Target, the U6 snRNA-associated Sm-like protein LSm5 from Dikarya: MSGQSEIIDRVPKDESAPQQPEEEVALNTILPLEVIDKSIGQNIKILLTNDKEFHGTLVGFDDYVNVVLENVQEYDSDGPKGKIIKKMLLNGGLVAMLVPSIN

Starting design, a 78-residue minibinder: MKLVMKERGGIMEIEALVEDPDDVREVEKFRDYLKNTIRHYPKGDPDYSILKLAIELLDERLETGEPIRIIMPFVIPN

Predicted starting complex, target first:
Amino acid sequence: MSGQSEIIDRVPKDESAPQQPEEEVALNTILPLEVIDKSIGQNIKILLTNDKEFHGTLVGFDDYVNVVLENVQEYDSDGPKGKIIKKMLLNGGLVAMLVPSIN
Amino acid sequence: MKLVMKERGGIMEIEALVEDPDDVREVEKFRDYLKNTIRHYPKGDPDYSILKLAIELLDERLETGEPIRIIMPFVIPN
């Protein structure tokens, strides 16, 4: 019976469903850092919890998803608001959604 | 410099908008306030991290005169 104890013929259900609550974060609260990292140098759109939008180039971020944007235009319900801001710092806890590269 | 405190989503926040290149004194005061505040936080603290970024942006603003905006949580040393 030597092969029996060394070979587990049961295919354990590998958890092929990642069951991963991580997919739940796709929309509105916390984005995976890999997605944000790939957006460095790209134009992005950030939506705050207060419905303000900022469009600019992602310069960098830290482990807490505090982000720095460059050449930022604010938008509200009436369209673009204010002048272009050279650099902008946002705390990630205020961000409702970060939208990488949209045409 | 326009500096306001607002509540958003249950969090008190500071919005600092610095557009006028002649606004040197107020920007220096705000930067110095943040430099003093950050001394109360260890480097692994999230508040240290955002304070460090804010100070860097204010320093860049003082060097370049370019407009910046900072939106961050209100932090009080405890």

The site centred on the target strand running from Lys87 to Asn91. The binder's third strand paired with it through backbone hydrogen bonds, while the binder's second helix lay across target Tyr64, Asn66, Val68 and Leu89. Target Phe54, Met88 and Leu90 offered further nonpolar surface, bordered by the charges of Lys52, Glu74 and Lys87. All structures and binding effects described here were computed, not measured.

## Mutant 1: D45Y and P67W

D45Y and P67W together weakened predicted binding relative to the parent, the best design so far. Both lay in binder loops. Tyr45, like Asp45, only grazed target Tyr64. Trp67 kept the backbone hydrogen bond to target Lys86 but leaned on Lys83 instead of Ile85, and binder Arg69 lost contact with target Phe54. The lost nonpolar packing may explain the decline, though neither substitution was tested alone.

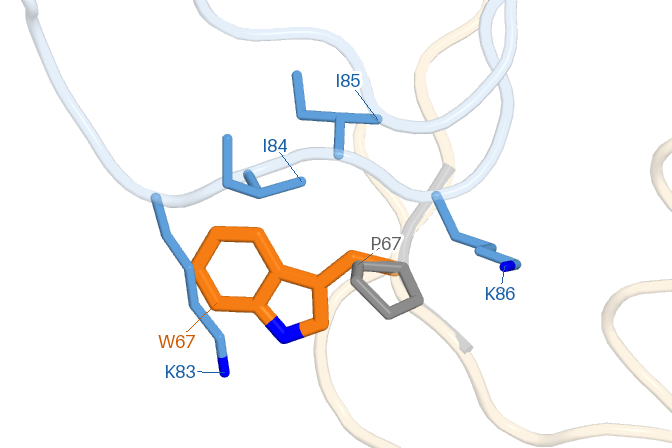
P67W beside target Lys83, Ile84, Ile85 and Lys86, with the old side chain gray, the new one orange and target residues blue. Dashes in these pictures mark polar contacts in a single prediction; the text follows the consensus of the predictions, so the two can differ.

## Mutant 2: E63R

With E63R, computed binding stayed about the same. Neither glutamate nor arginine at this position in the binder's second helix made a lasting contact with the target, which probably explains why a charge reversal mattered so little.

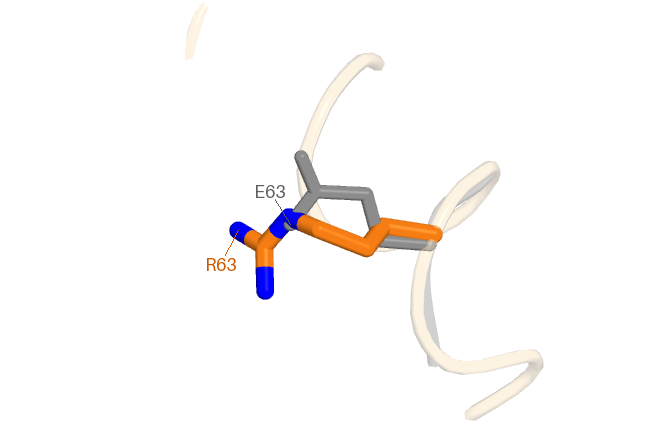
E63R, with no target residue near enough to be drawn.

## Mutant 3: P67Q and R69L

The pair P67Q and R69L left predicted binding essentially unchanged. Binder Gln67 preserved the loop's contacts with target Ile85 and Lys86. On the third strand, Leu69 retained the backbone pairing and lay against target Phe54, Ile85 and Met88. Removing arginine sacrificed a salt bridge to target Glu74 but also took a positive charge away from target Lys52, so the effects may have cancelled.

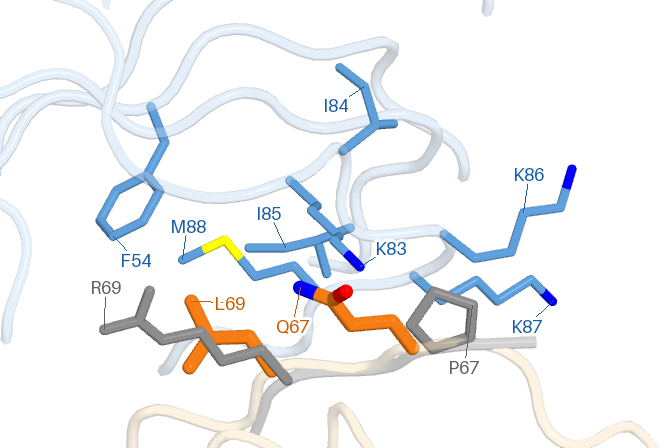
R69L and P67Q among target residues including Phe54, Ile85, Lys86 and Met88.

## Mutant 4: E15D

Computed binding went up with E15D, and this mutant became the parent. The substitution shortened an acidic side chain on the binder's second strand, which had only marginal contact with target Lys52 before and after. Elsewhere, binder Leu57 lost contact with target Val68. These contacts did not explain the gain.

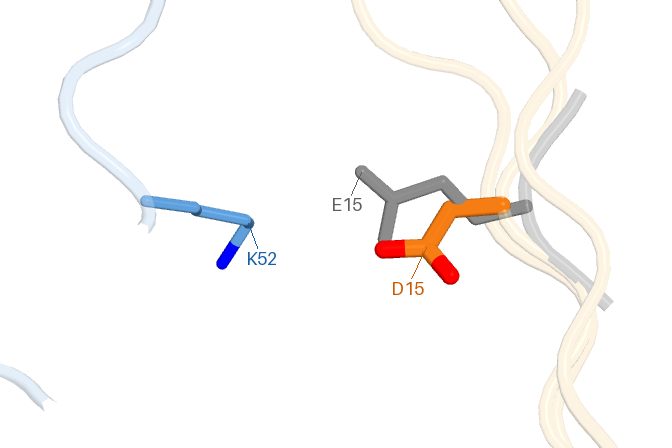
E15D near target Lys52.

## Mutant 5: K6R and L57F

Combining K6R with L57F made no appreciable difference to predicted binding, and the parent was retained. On the binder's first strand, Arg6 still held a positive charge near target Lys52. In the second helix, Phe57 kept leucine's contacts with target Lys87, Met88 and Leu89 and also reached Val68. Binder Leu53 gained contact with target Asn66, while binder Glu60 lost its packing against target Lys87.

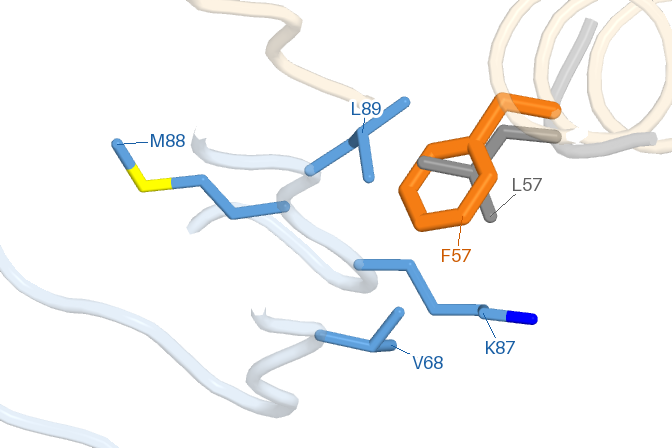
L57F against target Val68, Lys87, Met88 and Leu89.

## Mutant 6: L57F and P73Q

Combining L57F with P73Q made predicted binding far stronger, and both joined E15D in the new parent. Binder Phe57 again reached target Val68, and binder Leu53 again met target Asn66. On the third strand, Pro73 had simply rested against target Asn91, whereas Gln73 made a backbone hydrogen bond to it and contacted target Leu94.

Replacing proline frees a backbone NH and relaxes the chain's geometry, which may have suited this end of the paired strands. The contrast with mutant 5 suggested a role for P73Q, but K6R could have masked a benefit of Phe57 there, so the credit belonged to the pair.

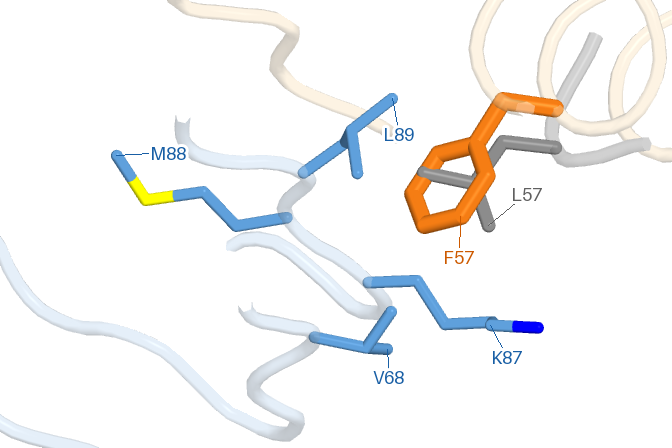
L57F with target Val68, Lys87, Met88 and Leu89 around it.

## Mutant 7: I50Y and R69W

With I50Y and R69W, computed binding fell sharply, and the binder could not be placed reliably. In the parent, Ile50 of the second helix had fitted against target Asn66, Leu89 and Asn91, while Arg69 had met target Phe54 and Glu74. Large aromatic rings may have crowded the interface, but the damage could not be assigned to either position.

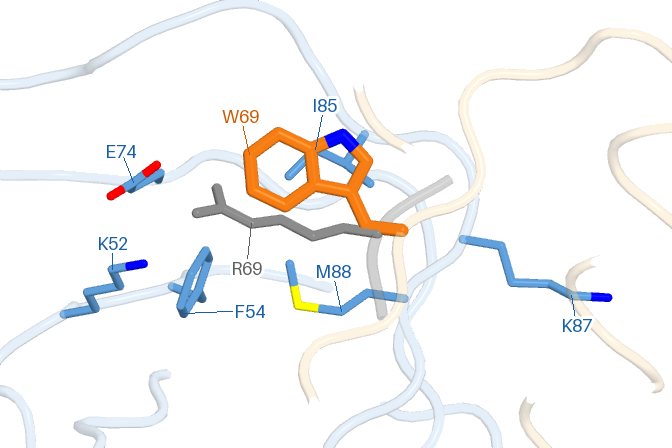
R69W with target Lys52, Phe54, Glu74, Ile85, Lys87 and Met88.

## Mutant 8: E66D and I71M

The mutant carrying E66D and I71M roughly matched the parent in predicted binding. Binder Asp66 kept the loop against target Lys86. On the third strand, Met71 maintained the backbone pairing and contacts with target Leu48, Phe54 and Met88, though it lost Leu90. A flexible nonpolar chain appeared to be an adequate substitute for isoleucine on this patch.

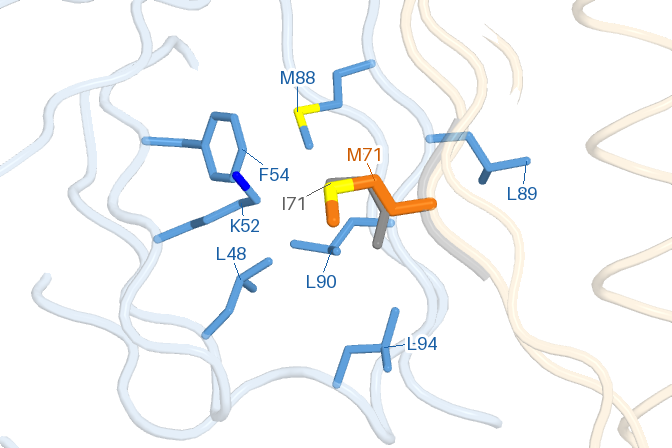
I71M among target residues including Leu48, Phe54, Met88 and Leu90.

## Mutant 9: E60Q

E60Q had little effect on computed binding. Glu60, in the binder's second helix, had formed a salt bridge with target Lys87, and glutamine replaced it with a hydrogen bond. A neutral polar partner apparently served the lysine about as well as a charged one.

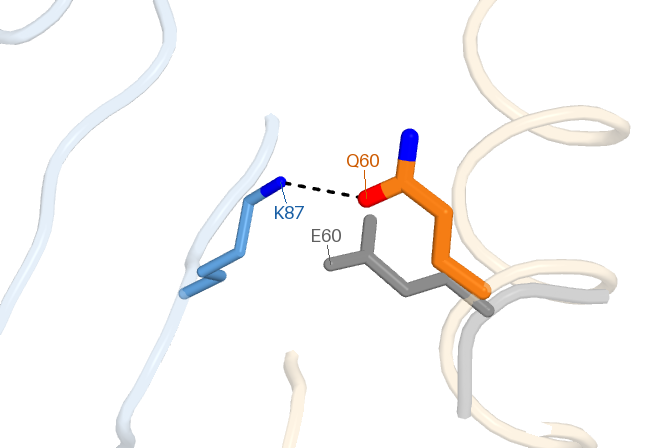
E60Q beside target Lys87.

## Mutant 10: I71V

After I71V, predicted binding was much as before. The smaller side chain on the binder's third strand no longer reached target Leu48 or Phe54, but it still touched Met88 and Leu90 and kept the backbone bonds to Leu89 and Asn91. Binder Arg69 gained contact with target Met88. As in mutant 8, the exact shape of the nonpolar group seemed to matter little.

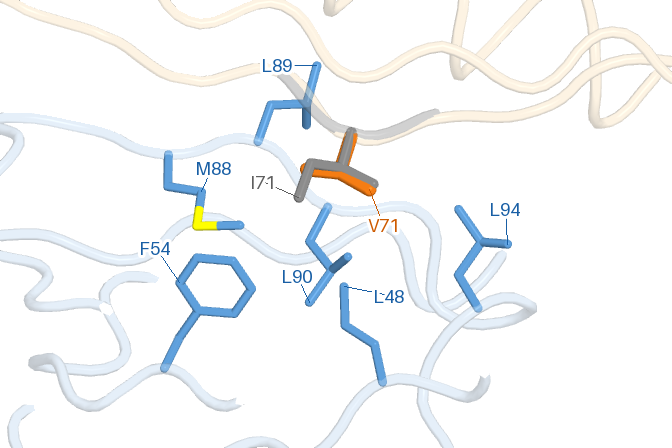
I71V facing target Leu48, Phe54, Met88, Leu89, Leu90 and Leu94.

## Mutant 11: I70E

Predicted binding was far weaker with I70E, and no dependable model of the complex emerged. Ile70, on the binder's third strand, had lain against target Leu89, as had the binder's helical residues Ile50, Leu53 and Phe57. A carboxylate in this nonpolar cluster would probably be costly to strip of water, and might also disturb the binder's own fold.

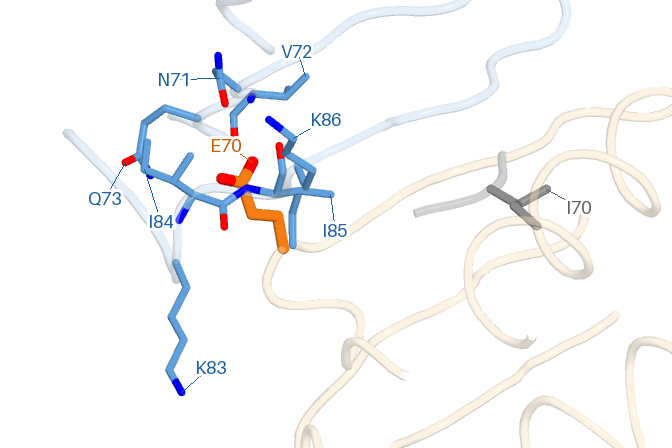
I70E laid onto the parent's pose, with target residues including Asn71, Val72, Gln73 and Ile85.

## Mutant 12: I50M and E60H

Computed binding held about level when I50M and E60H were made together in the binder's second helix. Met50 stayed against target Leu89 and Asn91 but lost Asn66, and His60 only brushed target Lys87 where glutamate had formed a salt bridge. Binder Gly44 also lost its backbone bond to target Tyr64. The result again suggested that the salt bridge was dispensable.

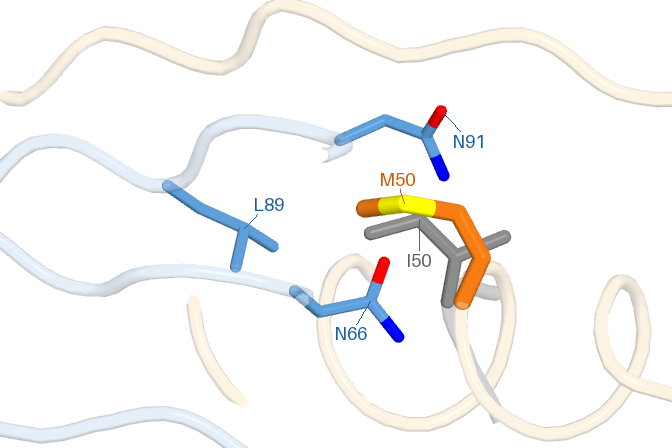
I50M beside target Asn66, Leu89 and Asn91.

## Mutant 13: M72W

M72W sent computed binding steeply down. Both side chains at this third-strand position made only glancing contact with target Asn91 and Leu94, and the losses appeared elsewhere. Binder Ile50 no longer rested on target Asn91, and the backbone bonds from binder Gly44 to target Tyr64 and from binder Gln73 to target Asn91 disappeared. The bulky indole may have shifted the helix and strand that presented these residues.

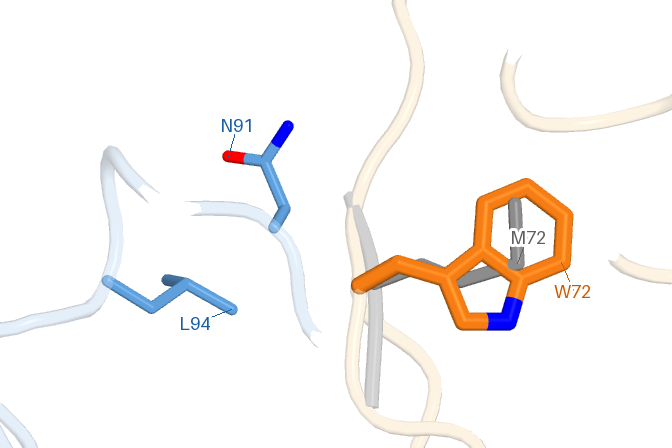
M72W near target Asn91 and Leu94.

## Mutant 14: I68D and Q73M

Together, I68D and Q73M gave much weaker predicted binding. Both lay on the binder's third strand. Met73 retained the backbone bond to target Asn91 and touched Gly93 as well as Leu94, while Asp68, like isoleucine, scarcely met target Ile85 and Lys87. Binder Pro67 lost contact with target Ile85, and binder Gly44 lost its bond to target Tyr64. Aspartate, charged and poorly suited to strands, may have unsettled the binder, but its effect was not isolated.

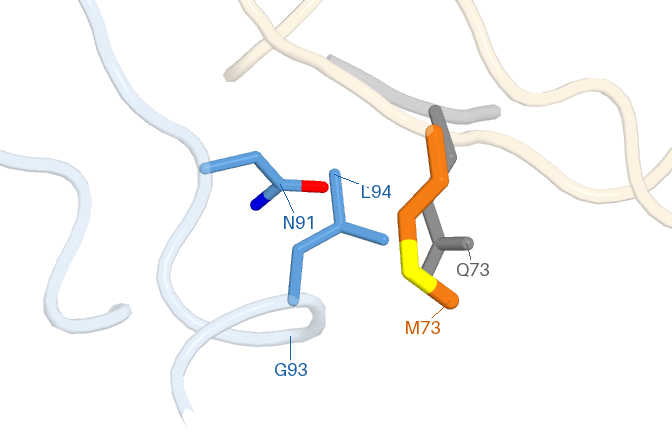
Q73M beside target Asn91, Gly93 and Leu94.

## Mutant 15: E66Q

E66Q produced no real change in computed binding. Glutamine in this binder loop lay against target Lys86 just as glutamate had, suggesting that the contact did not depend on a negative charge.

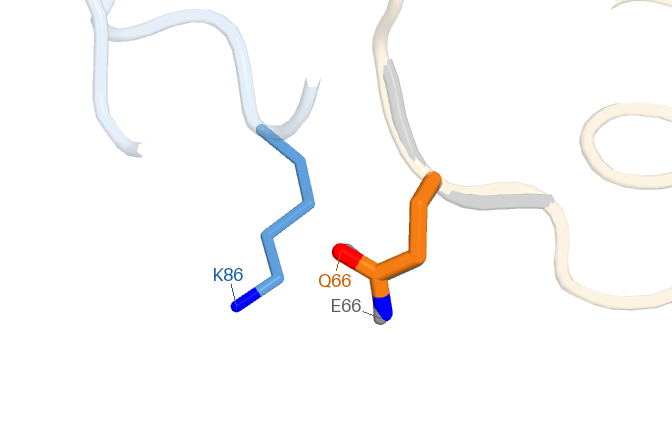
E66Q next to target Lys86.

## Mutant 16: G44M

Predicted binding with G44M remained close to that of the parent. Gly44, in a binder loop, had made a backbone hydrogen bond to target Tyr64, which methionine merely skimmed. Loss of this bond alone was therefore unlikely to account for the large declines in mutants 13 and 14.

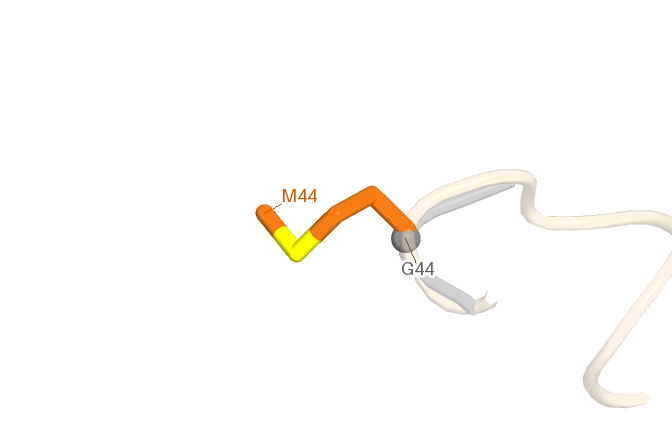
G44M, with no target residue close enough to appear.

## Mutant 17: I70R

With I70R, computed binding dropped greatly. The substitution replaced the isoleucine that had joined the binder's third strand to target Leu89, and the binder's placement became uncertain. Since glutamate had also fared badly here, the likely cause was the exchange of a nonpolar side chain for a charge of either sign.

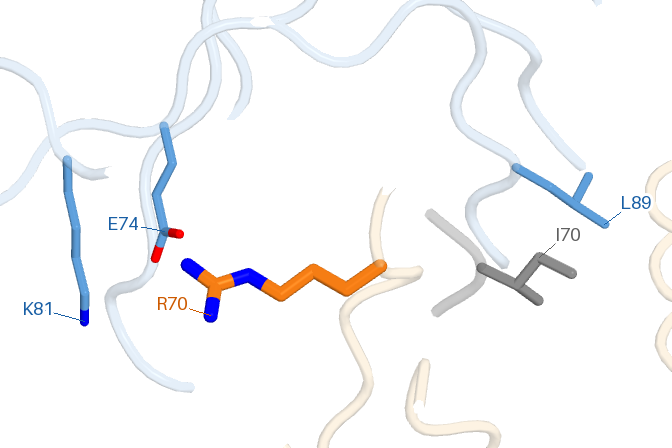
I70R laid onto the parent's pose, with target Glu74, Lys81 and Leu89.

## Mutant 18: R69Y

R69Y left predicted binding about where it was. On the binder's third strand, Tyr69 kept the backbone bonds to target Lys87 and Leu89 and lay against Phe54 and Met88. The salt bridge to target Glu74 vanished, but so did the like charge near target Lys52, which now paired with binder Asp15. Binder Ile71 lost contact with target Leu90. As with leucine at position 69, gains and losses may have balanced.

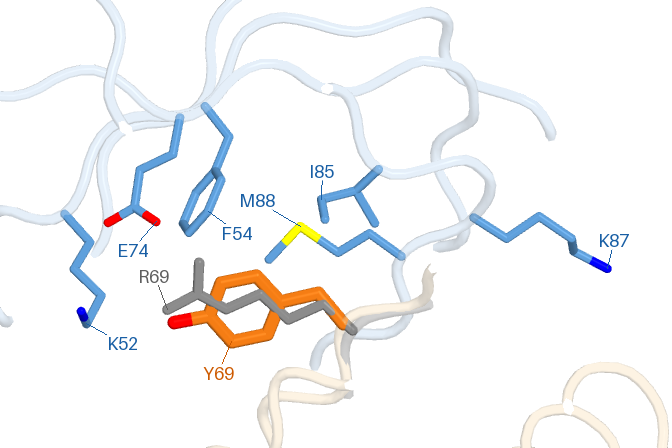
R69Y among target Lys52, Phe54, Glu74, Ile85, Lys87 and Met88.

## The resulting design and the target's preferences

Mutant 6 was the best design overall. It carried E15D, L57F and P73Q, its interface was modelled with confidence, and its predicted binding was far stronger than that of the starting design.

Final sequence: MKLVMKERGGIMEIDALVEDPDDVREVEKFRDYLKNTIRHYPKGDPDYSILKLAIEFLDERLETGEPIRIIMQFVIPN

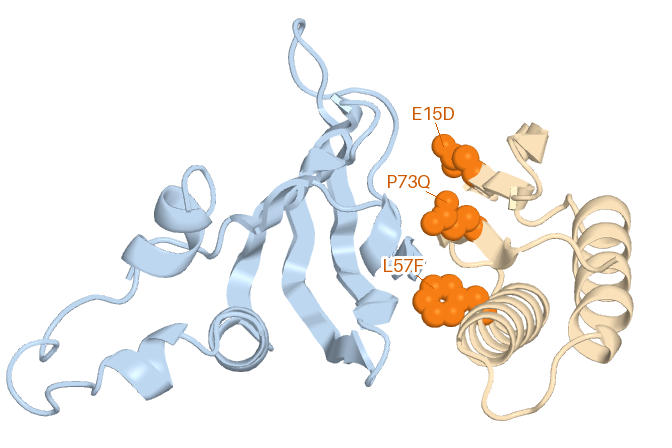
The whole final complex, with the target pale blue, the binder pale orange and the side chains changed by E15D, L57F and P73Q as orange spheres.

The predictions favored a binder whose backbone at positions 67, 69, 71 and 73 bonded along target Lys86 to Asn91, with nonpolar side chains at 50, 53, 57 and 70 gathered around target Leu89. They favored Phe57 together with Gln73, an aromatic ring reaching target Val68 and a non-proline residue bonding to target Asn91. They also preferred aspartate to glutamate at binder position 15, for no evident structural reason.

Other binder positions allowed some freedom. Position 71 accepted isoleucine, valine or methionine, and position 69 accepted arginine, leucine or tyrosine against target Phe54. The negative charges at 60, 63 and 66 could be given up at little computed cost.

The predictions most clearly disfavored a charge at binder position 70 and tryptophan at 72. They also ran strongly against I50Y with R69W and I68D with Q73M, and less severely against D45Y with P67W. Overall, they favored an intact strand pairing supported by nonpolar side chains that fitted without crowding.